The target is a WYL domain-containing protein from Pseudomonadota.

Target sequence: MPSALIDRAIRETRPLRFVYHGSLRVVEPQCHGRGHRGTELLRGRQVNGGEPSERLFDVGQMSDLALLDGRFEGPGRNYRRNDSAMAEVFCQL

Starting minibinder sequence: SYFKLVLEIVLKYGLKVLKDIKKLIIKLAGKSSKVLVEKITKFLAKKYGISEKKAKKFVEIFVPDDGKNVDKQASQNVKDLYKAVKKELKRRKQ

This is the structural model for those sequences.
């Protein structure tokens, strides 16, 4: 169940791995919720493939979702709870 | 699958469709998700004759639902999809 795995990753501060738009993504999850158009979304910090960046992912477009070992430090200074992209928050840091 | 739709569009209209979308996203810098979806959908319907319903479904693949810097994320998503489609087309042509 993708939603349960994402929520576990958030609670345990563990990175996620998935394929998205043709590339492998390693993401430190921050906020899992439903967007204003009804889309299931993940806000996270992608840490592979160059400088880390904050991205908003459509969970329905993920494949090969896996929970990785290890822990990341909590969110950076720019993290804000109750991400404005979310109409409903399921789980967040 | 979202990739099936992306491939269908590119096979019918060419990779140029993604290049045109990237240019339009750049012109719409700083605009909201709603504006990006609306403008790109109408552009595709007019230039390529894609039904607005199919065009909107296609656009929503790469334009994020909401949030800050939607235009920059959309541009990156289009760039990623362009590379993914090019790789798939090469694989099919072997």
């Amino acid at each position: 169940m993708p939603s349960a795995l994402i929520d576990r990753a958030i609670r345990e501060t563990r990175p996620l791995r998935f394929v998205y738009h043709g590339s492998l993504r390693v993401v430190e999850p921050q906020c899992h919720g439903r967007g204003h158009r009804g889309t299931e979304l993940l806000r996270g910090r992608q840490v592979n493939g160059g400088e880390p960046s904050e991205r908003l992912f459509d969970v329905g477009q993920m494949s090969d979702l896996a929970l990785l070992d290890g822990r990341f430090e909590g969110p950076g200074r720019n993290y804000r709870r109750n991400d404005s992209a979310m109409a409903e928050v399921f789980c967040q840091l | 699958s979202y990739f099936k739709l992306v491939l269908e569009i590119v096979l019918k209209y060419g990779l140029k469709v993604l290049k045109d979308i990237k240019k339009l996203i750049i012109k719409l810098a700083g605009k909201s998700s709603k504006v990006l979806v609306e403008k790109i959908t109408k552009f595709l319907a007019k230039k390529y004759g894609i039904s607005e319903k199919k065009a909107k479904k296609f656009v929503e693949i790469f334009v994020p639902d909401d949030g800050k810097n939607v235009d920059k994320q959309a541009s990156q998503n289009v760039k990623d999809l362009y590379k993914a489609v090019k790789k798939e087309l090469k694989r099919r042509k072997q």

Every gain, loss and unchanged result below, like every structure, is a computed estimate rather than a measurement.

## Variant 1: D66G

The binder substitution D66G gives a predicted gain in binding over the starting design. The loop residue D66 rests against target A85, whereas glycine only grazes A85 and L56. Nearby, binder D65 trades its salt bridge with target R37 for a hydrogen bond to the backbone of target T39, and binder S33 gains a hydrogen bond to R37. Glycine's flexibility may help the loop settle. This variant becomes the template, the best design so far and the basis for further substitutions.

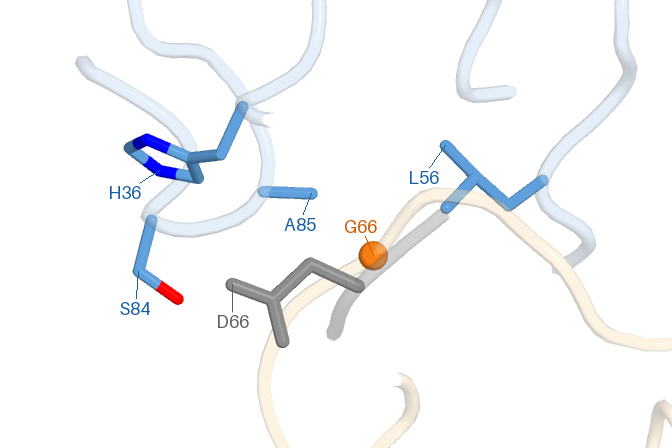
D66G beside target H36, L56, S84 and A85, with the old side chain in gray, the new residue in orange and target residues in blue. Dashes in these pictures mark polar contacts in a single prediction; only those that persist from model to model count as bonds in the text.

## Variant 2: Y2L

With Y2L, in helix 1, the binder is predicted to bind much more weakly than the template. Tyrosine lies against target H21 and Q61 and hydrogen-bonds to the H21 backbone. Leucine keeps only the Q61 contact, and binder N77 loses its hydrogen bond to target R55. New contacts from binder F3, I61 and D65 evidently do not compensate, so Y2 stays.

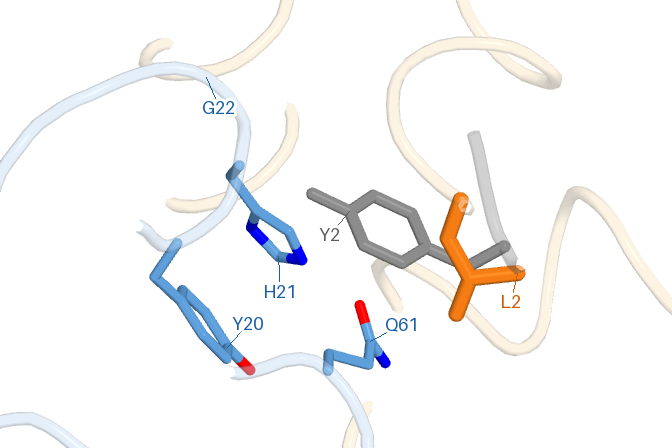
Y2L with target Y20, H21, G22 and Q61.

## Variant 3: D65K

D65K brings a large predicted loss. In the template, this loop aspartate nestles against target G35, R37, T39 and L41, hydrogen-bonding to the backbone of H36, R37 and T39 and to the T39 side chain. The lysine variant cannot be placed reliably on the target and is discarded. A long, positive side chain probably suits neither these hydrogen bonds nor the neighboring arginine.

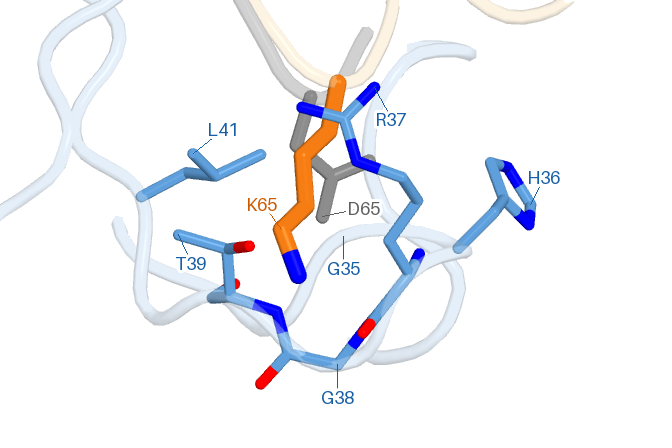
D65K overlaid on the template's pose, with target G35 through T39 and L41.

## Variant 4: Y2T

The Y2T variant is predicted to bind more weakly. Threonine still touches target Q61 but gives up tyrosine's packing and hydrogen bond at H21, and the bond from binder N77 to target R55 disappears. Although threonine has a hydroxyl, it is probably too short to put it where tyrosine does. The template is unchanged.

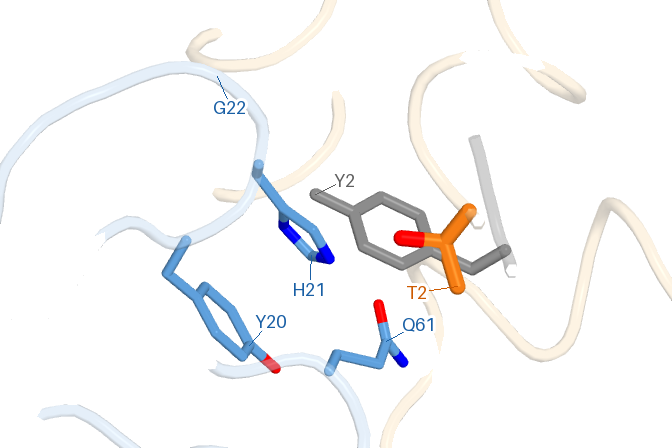
Y2T near target Y20, H21, G22 and Q61.

## Variant 5: E60K

Reversing a charge in helix 4 with E60K causes a large predicted loss. E60 only brushes target R37 and Q61 in the template, though it forms a salt bridge with R37 in the starting design. The variant has no dependable modelled complex, so repulsion between lysine and R37 is just a plausible explanation. E60 is kept.

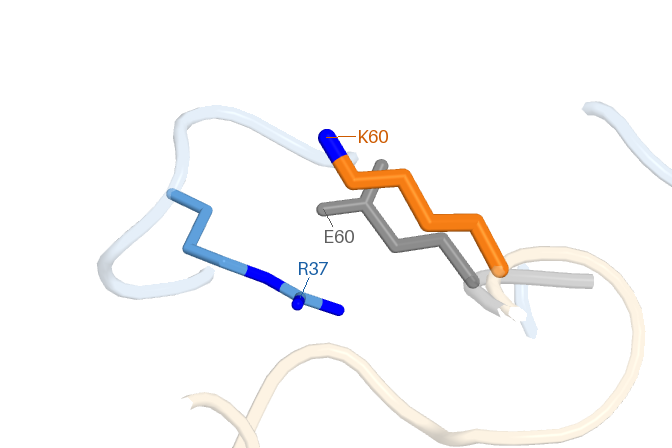
E60K next to target R37.

## Variant 6: D65E

D65E leaves predicted binding about the same. Glutamate preserves hydrogen bonds to the target's H36 and R37 backbone and T39 side chain. It gives up the T39 backbone bond but adds a salt bridge with R37, which in turn loses its bond to binder S33. The site seems to tolerate extra length when the carboxylate remains. With no clear gain, the template retains D65.

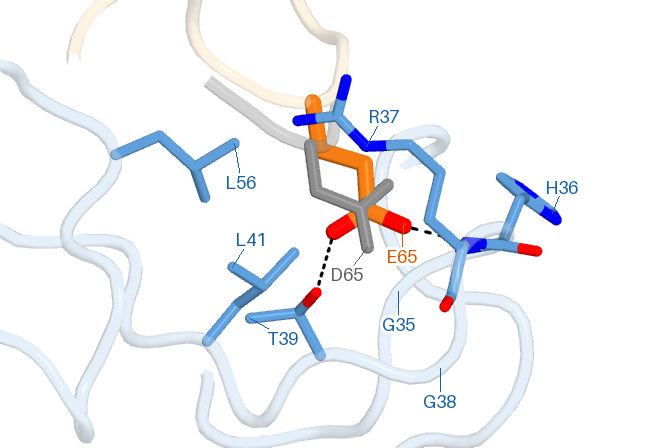
D65E among target G35 through T39, L41 and L56.

## Variant 7: V70H

Predicted binding is essentially unchanged by V70H, in helix 5. Neither valine nor histidine makes a lasting contact with the target, which may be why their different shapes and polarities matter so little. The substitution is not carried forward.

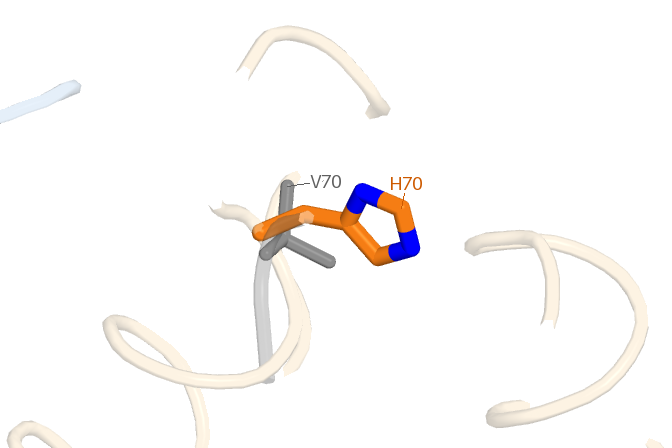
V70H, with no target residue close enough to draw.

## Variant 8: Y2Q

Y2Q produces a predicted loss. Glutamine contacts target Q61 but does not reproduce tyrosine's interactions with H21. Binder F3 and I61 pick up contacts with that histidine, while hydrogen bonds from binder V63 to target R37 and from binder N77 to target R55 are lost. A flexible amide appears to be a poor replacement for the aromatic ring and its hydroxyl, and Y2 remains.

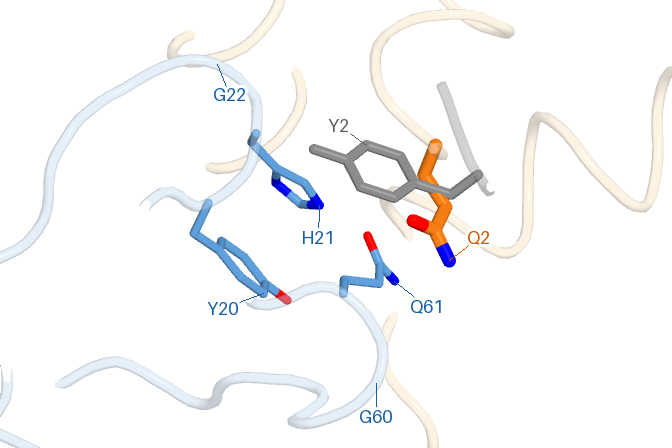
Y2Q with target Y20, H21, G22, G60 and Q61.

## Variant 9: L11E

With L11E, in helix 1, the design is predicted to bind more tightly. Neither residue touches the target consistently, so the contacts do not explain the result. An added negative charge might benefit this lysine-rich binder, but that is conjecture. The template now carries D66G and L11E.

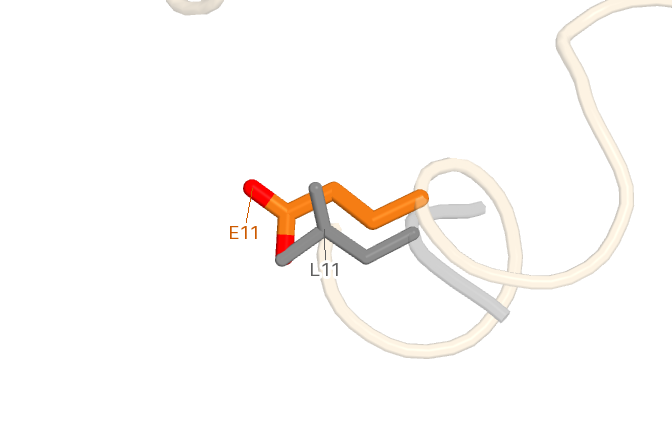
L11E, with no target residue near enough to show.

## Variant 10: D65W

D65W is predicted to weaken binding sharply. In the current template, aspartate hydrogen-bonds along the target backbone from H36 through T39. The tryptophan variant yields no trustworthy bound arrangement and is dropped. Its bulky, uncharged rings are unlikely to replace a carboxylate in this tight loop.

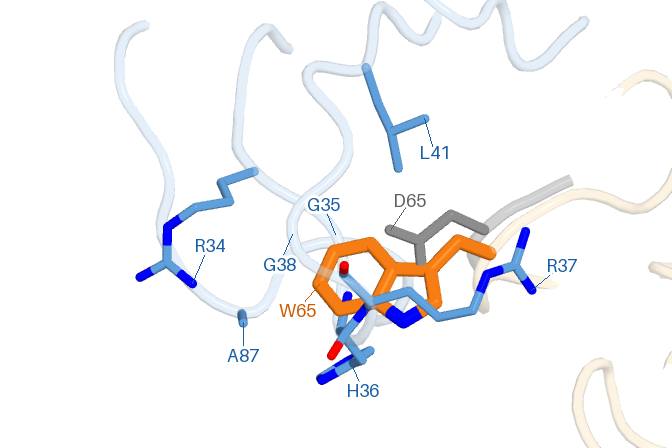
D65W superimposed on the template's pose, with target R34 through G38, L41 and A87.

## Variant 11: Y2N

Y2N leads to a predicted loss and is set aside. Asparagine scarcely reaches target Q61 and loses tyrosine's hold on H21. As with glutamine, binder V63 and N77 lose their hydrogen bonds to the target. Every replacement tested here forfeits this position's H21 contacts, suggesting that tyrosine's reach, ring and hydroxyl work together.

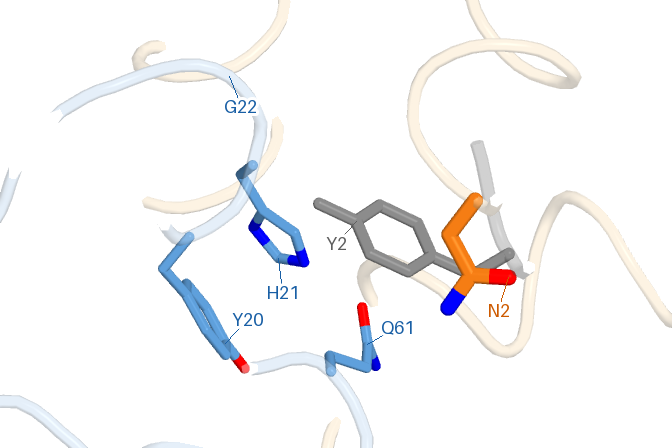
Y2N beside target Y20, H21, G22 and Q61.

## Variant 12: Q73E

Q73E, in helix 5, yields a predicted gain. Glutamine already lies against target R55 and hydrogen-bonds to the L56 backbone. Glutamate keeps both interactions, adds a salt bridge with R55 and packs against L56. Binder P64 and Q76 also come into contact with target L56 and R55, respectively. The likely advantage is a complementary charge with almost no change in shape. Q73E joins D66G and L11E in the template.

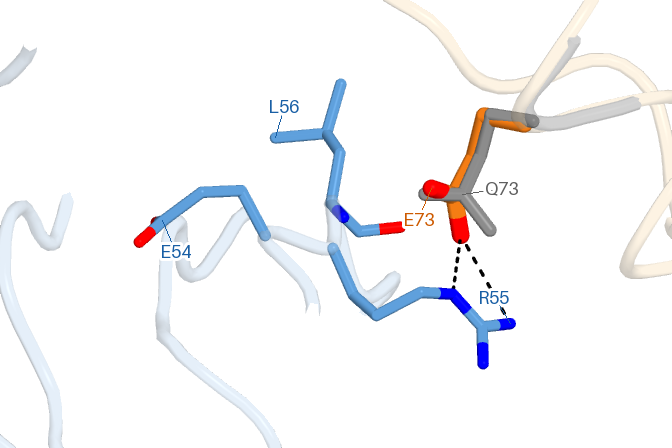
Q73E with target E54, R55 and L56.

## Variant 13: I61R

The helix 4 substitution I61R makes a variant predicted to bind far more weakly. Binder position 61 keeps its backbone hydrogen bond to target Q61, and arginine adds packing there and a salt bridge with target D58. However, binder Y2 loses its bond to target H21 and its packing against Q61, and binder E60 loses a salt bridge with target R37. These disruptions appear to outweigh the new charge pair, so I61 stays.

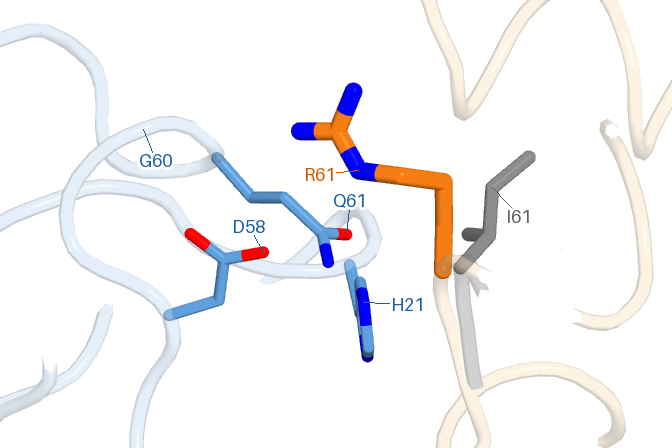
Binder I61R near target H21, D58, G60 and Q61.

## Variant 14: D65V

For D65V, the predicted loss is large. The variant has no reliable placement on the target, so its contacts are unknown. Valine's branched, nonpolar side chain cannot make aspartate's hydrogen bonds to the target loop, which probably accounts for the result. The template keeps D65.

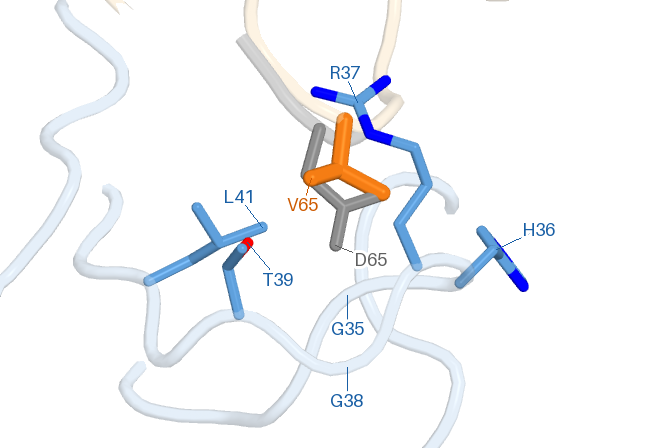
D65V overlaid on the template's pose, with target G35 through T39 and L41.

## Variant 15: G67F

After G67F, the design is predicted to bind more weakly. This loop glycine lightly touches target H36, S84 and A85, and phenylalanine merely skims H36 and S84. So small a contact change explains little, though the binder loop may need glycine's conformational freedom. G67 is retained.

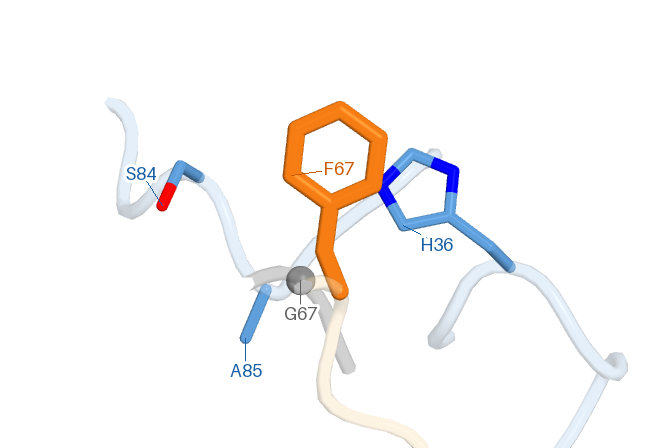
G67F beside target H36, S84 and A85.

## Variant 16: N77T

N77T, in helix 5, results in a large predicted loss. Threonine maintains the contact with target H21 but lacks asparagine's hydrogen bond to target R55, and binder Q76 no longer packs against that arginine. The shorter reach of threonine's polar group is a likely cause. N77 stays in the template.

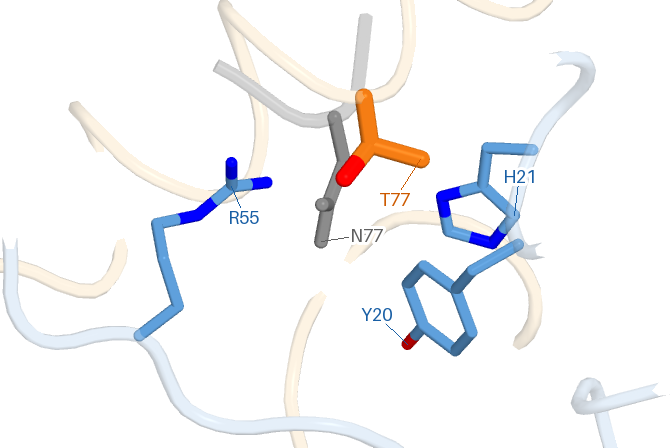
N77T with target Y20, H21 and R55.

## Variant 17: D65N

The D65N variant is predicted to bind much more weakly and is not kept. Asparagine still hydrogen-bonds to target R37 and the T39 side chain, but loses the bonds to the H36, G38 and T39 backbone, along with some packing. Because it is nearly the same size as aspartate, the result points to the carboxylate, whose charged oxygens are well suited to accepting bonds from backbone NH groups.

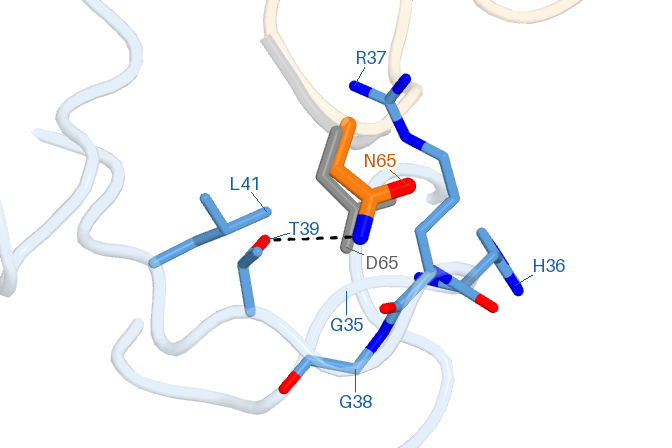
D65N among target G35 through T39 and L41.

## Variant 18: D65Q

D65Q carries a large predicted loss. Glutamine holds on to target R37 and T39 but loses G35, H36, G38 and L41, while binder P64 slips from target L56. Similarly sized glutamate is tolerated on an earlier template, so the missing charge seems more important than the added length. D65 is retained.

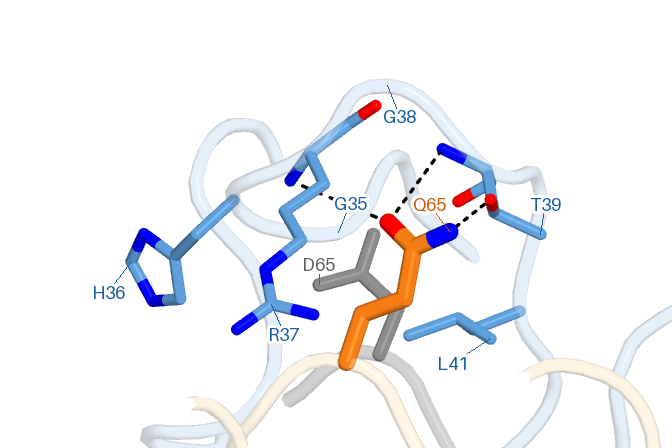
D65Q with target G35 through T39 and L41.

## Variant 19: D80W

With D80W, in helix 5, predicted binding falls steeply. Aspartate forms salt bridges with target R25 and R55, whereas tryptophan only lies against target S23 and R25. Binder P64 and Q76 also lose their packing against the target. A broad ring apparently cannot make up for charge pairing with these arginines, and the substitution is rejected.

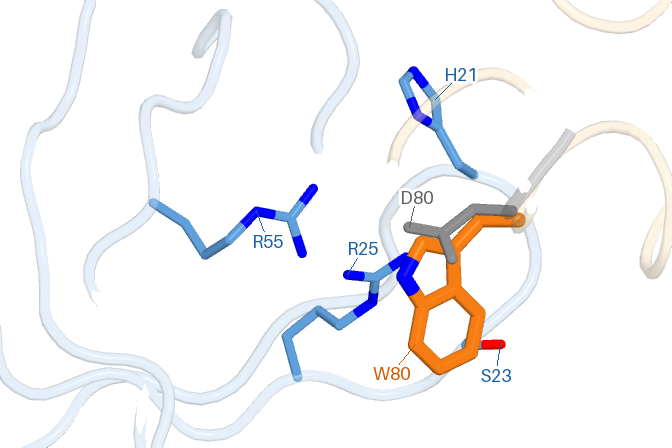
D80W near target H21, S23, R25 and R55.

## The final design

The best design combines D66G, L11E and Q73E and is predicted to bind much more tightly than the starting minibinder, with a confidently modelled interface.

Final sequence: SYFKLVLEIVEKYGLKVLKDIKKLIIKLAGKSSKVLVEKITKFLAKKYGISEKKAKKFVEIFVPDGGKNVDKEASQNVKDLYKAVKKELKRRKQ

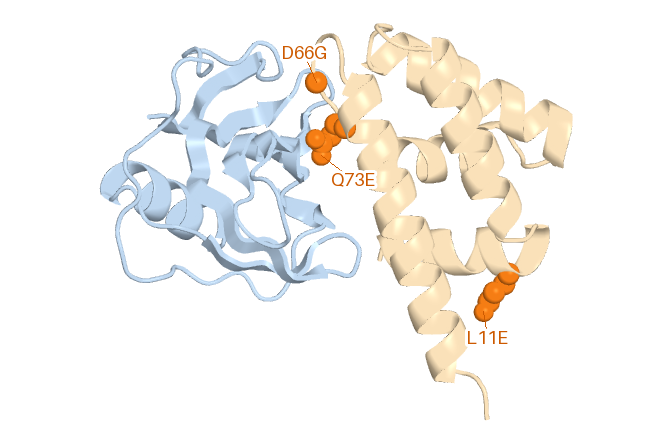
The final complex, with the target in pale blue, the binder in pale orange and the substituted side chains as orange spheres.

## What this target wants

The predictions favor acidic side chains at specific sites. Binder position 65 needs a carboxylate against the target's G35 to T39 segment: aspartate and glutamate fare similarly, while the amides, lysine, valine and tryptophan all bring large predicted losses. In helix 5, E73 and D80 pair with target R55, D80 also pairs with target R25, and N77 supplies an amide that reaches R55. Binder E60 complements target R37.

The models also favor tyrosine at binder position 2, where it both packs against and hydrogen-bonds to target H21, and glycine at loop positions 66 and 67. Away from the interface, binder E11 helps for reasons the contacts do not reveal, and position 70 accepts valine or histidine.

The predictions argue against positive charge at binder positions 60, 61 and 65, bulky rings at 65, 67 and 80, and smaller replacements for Y2 or N77. They favor new contacts that leave the existing hydrogen bonds and salt bridges intact.